Substitutions in a minibinder against DNA polymerase III subunit epsilon

The binder covered a surface of loops, helices and strands on DNA polymerase III subunit epsilon from Chloroflexota, where acidic and basic side chains lay among aromatic ones. Every structure here was computed, and every binding outcome was inferred from those models, not measured.

Target: MGREQDRRAAIAQAQIELNKQPIYLDTETTGLKDHDQIVEICLLDHDGSILFDSLVKPTVQMPPDATRVHHITDAMVSTAPTWPELWPQLEALLAGRRVAIYNAEYDLRLMQQSHHLHRLPWSTSLNHFCVMKLYARFRGDQNARTRDYRWHSLDDARWQCGLALPNAHRARADTLLTRALLHFVAAQR

Starting binder, 65 residues: MKISADDTNKFQEVAFEAREAAEEHNGDPEAVKAVIREAFREYKLPDALLGYFYDFLRLNYGLDL

Co-folded model of the target and the binder:
């Protein structure tokens, strides 16, 4: 399929997904390793209102590298609820909803890791899509060797699209940006 | 903290090499894993991401090692 066809398909996909009134989900974490865990999660409703916005108390001290990125400290999470305490409400809010996630595979992996860490069974099947993959097809920066479309960070996408929202590496700010980006793509010709 | 877009773009490069290796080596998992580890060194991807990369490869390309 050609680059122009893929761009038009990405625009059409964005329009279809918006009509499903998706929830936007984003997390912040202790890091990138197989045993890292979620320390913040936000669910934004389709209209931009906050459904859920919470810090999460980790089982370990916050790594300094993580705090450097998202500015979440041990003090901030010390009184936060744990992942098992939050999960029943999160599961209820997500049930039956389409979920938009920027780099969905990463966040889903971290949710599964957080479940495993707390010995919770992972039986959830989220009805989701990845905004990052959609945006890559829209953007059309194709790698000549692999023929894949280049993926862009949410901050790069913000700059490329001229979105007025601030760049903050926090879950609430990133859900607002993800929503703005999906609306931007859906509005293109 | 999240995986960077630069690292995830490198995943596409490594996945391309892994798929070529799987074709060349008749799907021998150990031969393909060796190519992946060499590619991680070449692209300066941290070993901490190997678990995520194996899941990425399985989910996006159906290659289960």
């Amino acid at each position: 399929m050609g680059r122009e066809q893929d761009r038009r398909a990405a625009i059409a996909q964005a329009q279809i997904e918006l009509n499903k009134q998706p929830i936007y989900l984003d997390t912040e974490t202790t890091g990138l390793k197989d045993h890292d865990q979620i320390v913040e999660i936000c669910l934004l409703d389709h209209d931009g209102s906050i459904l859920f916005d919470s810090l999460v108390k980790p089982t370990v001290q916050m790594p300094p590298d993580a705090t450097r990125v998202h500015h979440i400290t041990d003090a901030m999470v010390s009184t936060a609820p744990t992942w098992p305490e939050l999960w029943p409400q999160l599961e209820a809010l997500l049930a039956g909803r389409r979920v938009a996630i920027y780099n969905a595979e990463y966040d889903l992996r971290l949710m599964q890791q957080s479940h495993h860490l707390h010995r919770l069974p992972w039986s959830t099947s989220l009805n989701h899509f990845c905004v990052m993959k959609l945006y890559a097809r829209f953007r059309g920066d194709q790698n000549a060797r692999t023929r894949d479309y280049r993926w862009h960070s949410l901050d790069d996408a913000r700059w490329q699209c001229g979105l007025a929202l601030p760049n903050a590496h926090r879950a609430r700010a990133d859900t607002l940006l993800t929503r703005a980006l999906l609306h931007f793509v859906a509005a293109q010709r | 903290m999240k995986i960077s877009a630069d690292d995830t773009n490198k995943f596409q490069e490594v996945a391309f090499e892994a798929r070529e290796a799987a074709e060349e080596h008749n799907g021998d998992p150990e031969a393909v894993k060796a190519v992946i580890r060499e590619a991680f060194r070449e692209y300066k991807l941290p070993d901490a991401l190997l678990g995520y990369f194996y899941d990425f490869l399985r989910l996006n390309y159906g290659l289960d090692l």

The binder engaged the target mainly through its N-terminal loop and helices 1 and 3. Each mutant was built on the current lead, initially this starting design, and compared with it. Substitutions always refer to the binder.

Mutant 1. The predicted effect of S4P, E17D and L59N on binding was neutral. In helix 1, the shorter D17 kept the salt bridge to target R145. Position 4 stayed clear of the target, and position 59 still only grazed target E105. The lead was unchanged.

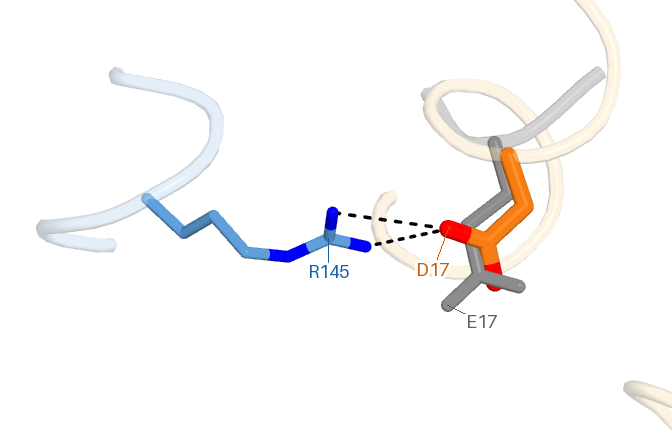
E17D beside target R145, with the old side chain gray, the new one orange and target residues blue. Throughout, dashed lines are the polar contacts of just the one model drawn; a bond that most other predictions lack is treated as absent in the text.

Mutant 2. Once Q12E, E13D, A48M and Y52M were made, the modelled interaction was severely undermined. The original residues had met target W151, R145, K33 and Y106, respectively, among others. The mutant could not be placed reliably, so its contacts offered no explanation.

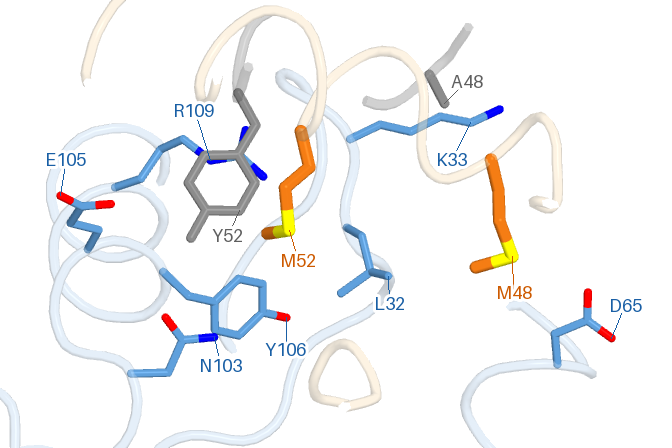
Y52M and A48M near target K33, Y106 and R109.

Mutant 3. Evaluating T8L, E20Q and L59N suggested better binding. In helix 1, T8 had touched only target W151, whereas L8 also reached M132, plausibly a better match for two hydrophobic neighbours. N59 hydrogen-bonded to target E105, and Q20 made no lasting contact. L59N had appeared in the neutral first mutant, which hinted at leucine's contribution without isolating it. All three were carried forward.

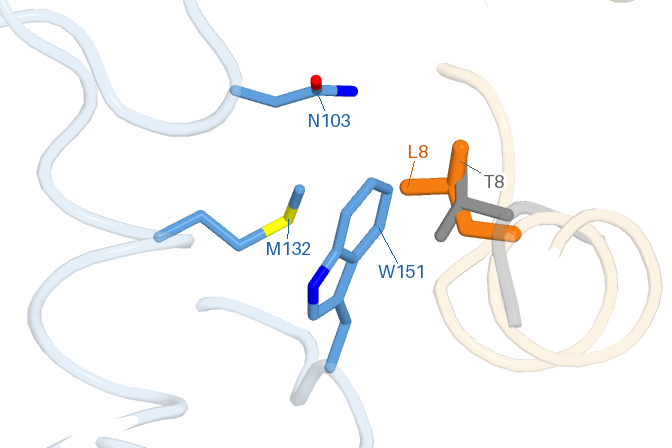
T8L beside target M132 and W151.

Mutant 4. The expected effect of A5V, A31K, Y52S and L63M was a reduction in binding. In helix 3, Y52 had rested against target E105, Y106 and R109; serine merely brushed R109. That lost surface probably outweighed V5's added contact with target W151. Positions 31 and 63 remained outside the interface.

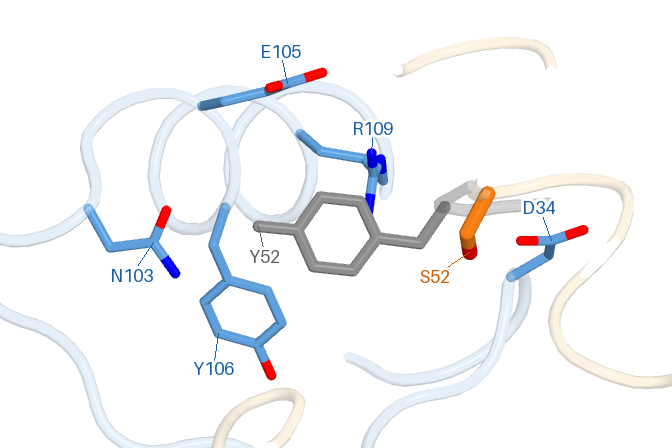
Y52S near target E105, Y106 and R109.

Mutant 5. With L49W, G51H and F56M in helix 3, the predicted interaction was greatly weakened. W49 gained a hydrogen bond to the backbone of target L32, and H51 leaned on target D34. However, M56 kept only target W151, losing phenylalanine's contacts with E105, and binder A5 left target H152 and S153. The added bulk may have shifted the binder.

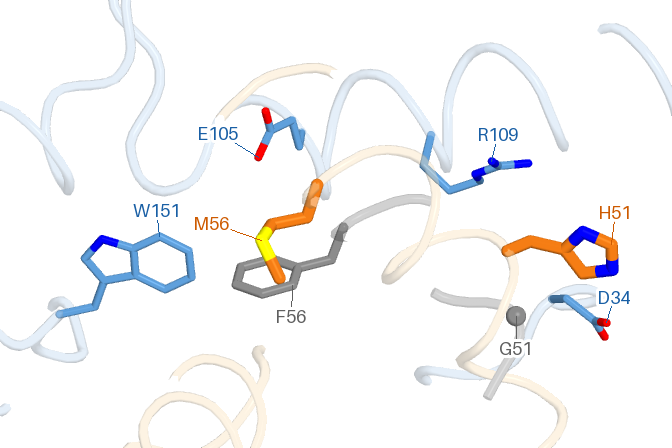
F56M and G51H near target D34, E105 and W151.

Mutant 6. Modelling E17A, D55K and F56W suggested poorer binding. Alanine gave up the salt bridge to target R145, while K55 turned an attraction to target R109 into a likely repulsion. W56 touched target E105 but no longer W151.

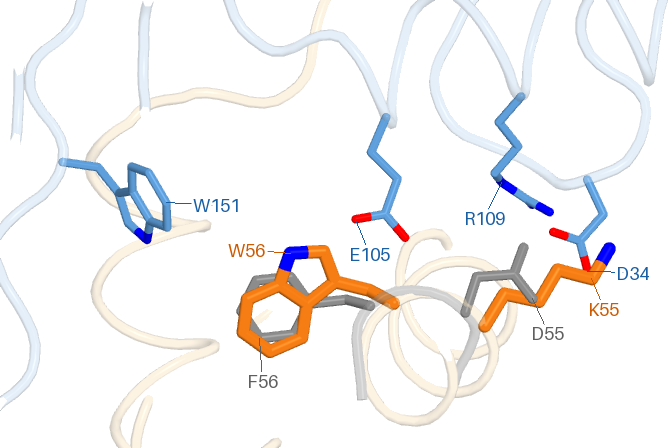
D55K and F56W near target E105, R109 and W151.

Mutant 7. The computed effect of F16E, Y52F and F56L was a large drop in binding. In helix 1, E16 retained target T146 but lost the ring's contact with R145. L56 lost target E105, and binder K2 lost its salt bridge to target D107. F52 kept tyrosine's packing partners, so the visible damage lay elsewhere.

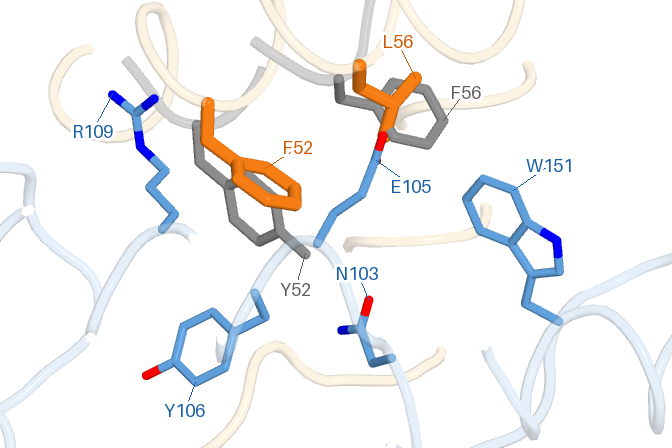
Y52F and F56L near target E105, Y106, R109 and W151.

Mutant 8. After I3E, D55E and N59Q, the modelled interaction was badly undermined. The salt bridge to target R109 passed to E3 in the N-terminal loop, while the longer E55 found no partner. Q59 touched target E105 without hydrogen-bonding, and binder Y52 left target E105 and Y106. Preserving charge or polarity apparently did not preserve fit.

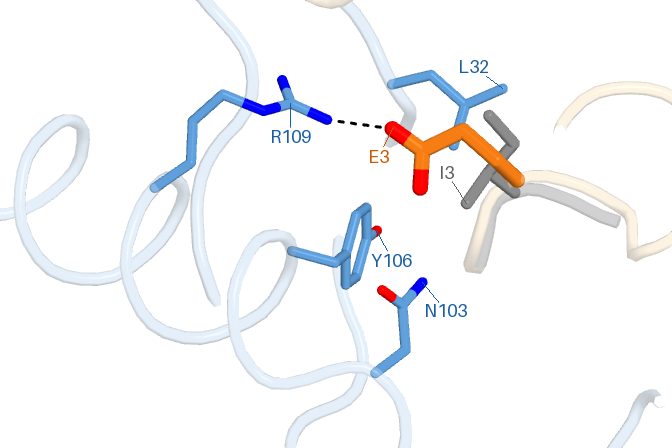
I3E near target L32, Y106 and R109.

Mutant 9. Predictions for L8I, Y43K and Y52L indicated much poorer binding. I8 no longer reached target M132, and L52 kept only R109 of its three target partners. In helix 2, K43 replaced a hydrogen bond to target R145 with a neighbouring positive charge, probably unfavourable.

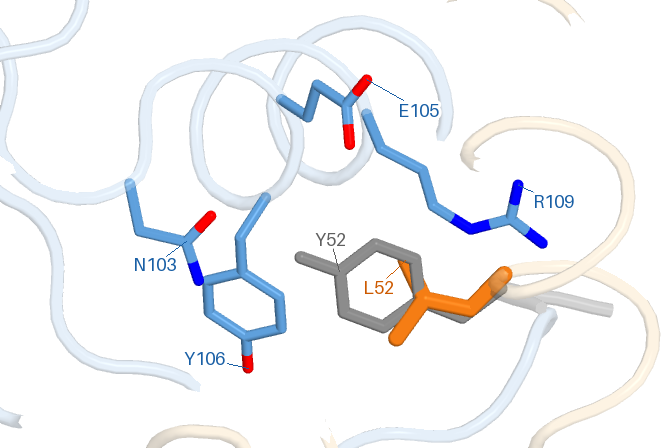
Y52L near target E105, Y106 and R109.

Mutant 10. The expected effect of M1A, E17R, R19H and F56K on binding was a steep reduction. M1 had nestled among target G31, L32, D65 and A66; alanine lost that packing and kept just one backbone hydrogen bond, to target Y106. R17 abandoned target R145, and H19 lost a faint contact with target D148. K56 formed a salt bridge with target E105 but left W151.

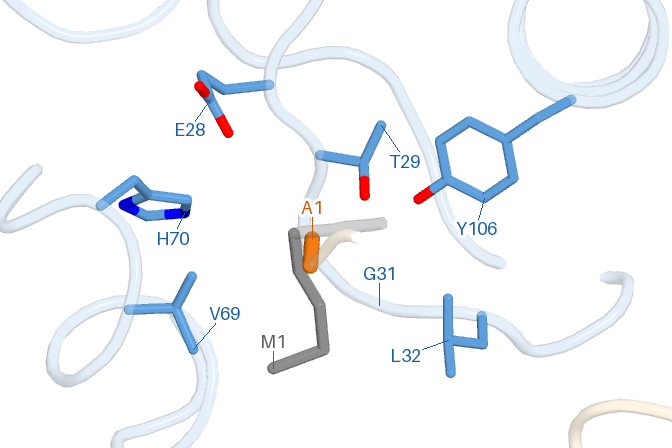
M1A near target E28, T29, G31, L32 and Y106.

Mutant 11. Once L8M, F16P, E17L and N60R were introduced, the predicted interaction was far weaker. M8 preserved leucine's contacts, but positions 16 and 17 both let go of target R145, and proline may have distorted helix 1. N60 had hydrogen-bonded to target E105 and K133; arginine instead put a positive charge beside that lysine.

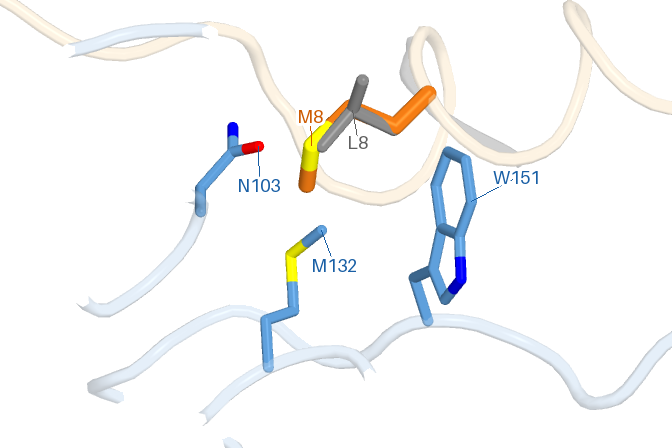
L8M beside target M132 and W151.

Mutant 12. Modelling A5V, E17D, A48D and F56Y suggested better binding. D48 added a salt bridge to target K33, which alanine had only touched. Y56 gave up target E105 but hydrogen-bonded to W151 while still lying against it. V5 also reached W151, and D17 held target R145. A5V and E17D had appeared earlier without a gain, though in other combinations, so credit remained uncertain. All four joined the current lead.

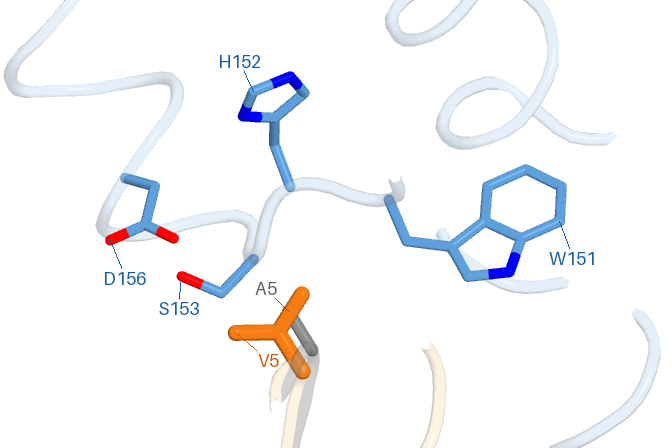
A5V near target W151, H152 and S153.

Mutant 13. The computed effect of L8V, E13Q, D55N and Y56H was a major loss of binding. No dependable binding mode emerged, leaving the cause uncertain. The substitutions removed the charges paired with target R145 and R109 at positions 13 and 55, and shrank two side chains that had met target W151.

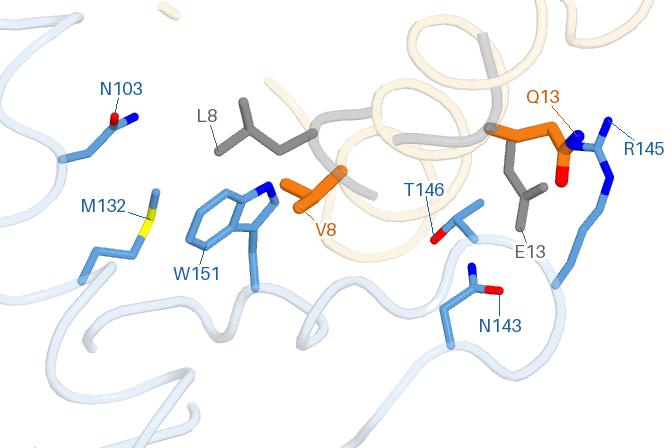
E13Q and L8V, laid onto the earlier design's pose, near target M132, N143, R145 and W151.

Mutant 14. With K2E, E13L, Y52L and Y61N, the modelled interaction was sharply undermined, and the binder's placement was too uncertain to interpret. K2 had formed salt bridges with target D26 and D107, which glutamate would be expected to repel. The other three original residues had hydrogen-bonded to target N143, N103 and D148, respectively.

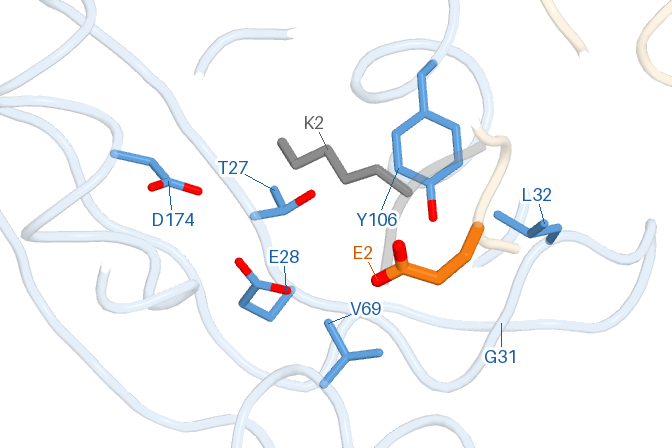
K2E, laid onto the earlier design's pose, near target E28, Y106 and D174.

Mutant 15. Predictions for F16L, D48M and N60H indicated essentially unchanged binding. L16 kept target R145 and T146. M48 exchanged the salt bridge for contact with target L32 as well as K33, and H60 retained target E105 while trading K133 for W151. New packing may have offset the lost polar bonds. The current lead stood.

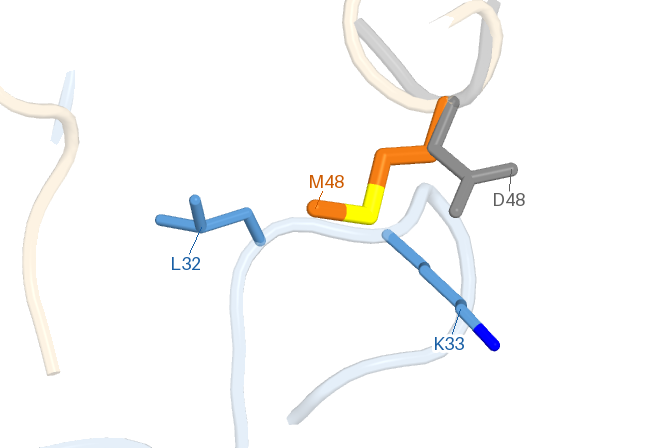
D48M beside target L32 and K33.

Mutant 16. The predicted effect of L49F, Y52K and N60I was reduced binding. F49 touched target L32 as leucine had. K52 bonded to target D34 and the L32 backbone, but lost N103 and Y106 and sat near the like-charged R109. I60, with no polar side-chain group, lost both of asparagine's hydrogen bonds.

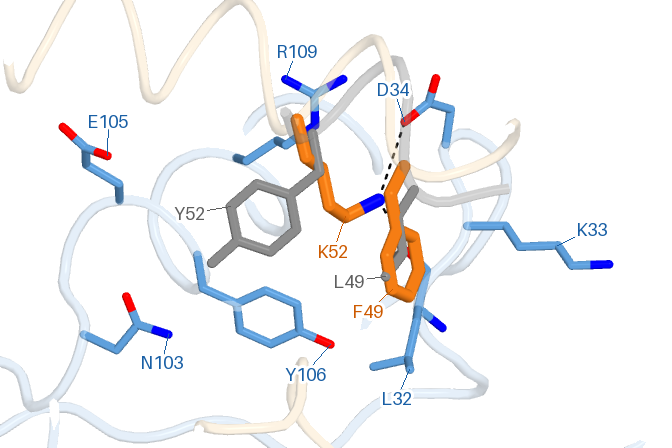
Y52K and L49F near target L32, D34, Y106 and R109.

Mutant 17. After I3V, E13D, Y43F and G51S, the expected interaction was about as strong as in the current lead. D13 lost target N143 but kept the salt bridge to R145. V3 settled against target Y106, S51 hydrogen-bonded to target D34 and R109, and F43 shed only a marginal contact. None was carried forward.

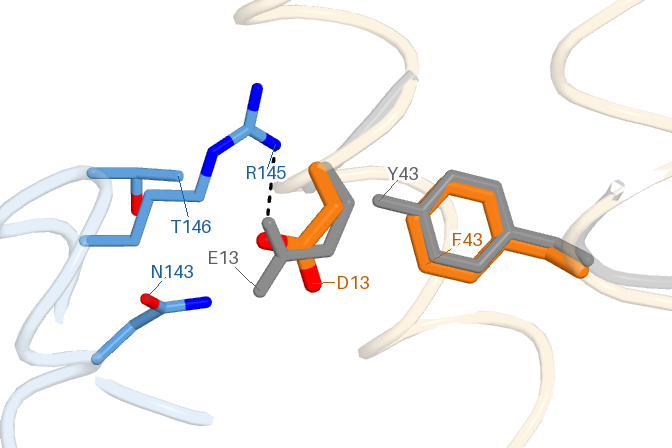
E13D and Y43F near target N143, R145 and T146.

The best design overall was mutant 12, carrying A5V, T8L, E17D, E20Q, A48D, F56Y and L59N. Its interface was modelled with confidence, and its predicted binding was far better than the starting design's.

Final binder: MKISVDDLNKFQEVAFDARQAAEEHNGDPEAVKAVIREAFREYKLPDDLLGYFYDYLRNNYGLDL

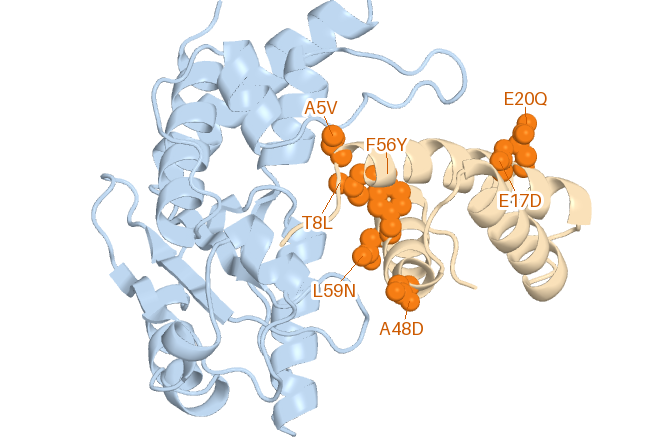
The final complex, with the target pale blue, the binder pale orange and side chains that differ from the start as orange spheres.

Because substitutions always came in groups, preferences at single positions remained inferences. The predictions favoured an N-terminal M1 tucked against target G31, L32, D65 and A66, with K2 facing the acidic D26 and D107. Target W151 was best surrounded by binder V5, L8, N9, Q12 and Y56, with leucine also reaching target M132. Target R145 suited an acid, long or short, at binder positions 13 and 17, and phenylalanine or leucine at 16.

Along helix 3, the models favoured Y52 against target Y106 and R109, D55 paired with R109, and a hydrogen-bonding asparagine or histidine at 60 facing target E105. Position 48 accepted aspartate or methionine beside target K33. The changes to avoid, judging by the mutants with poorer predicted binding, were shortening M1, replacing Y52, putting anything but phenylalanine or tyrosine at 56, stripping the acids from 13, 17 or 55, and placing positive charges beside target R109, K133 or R145.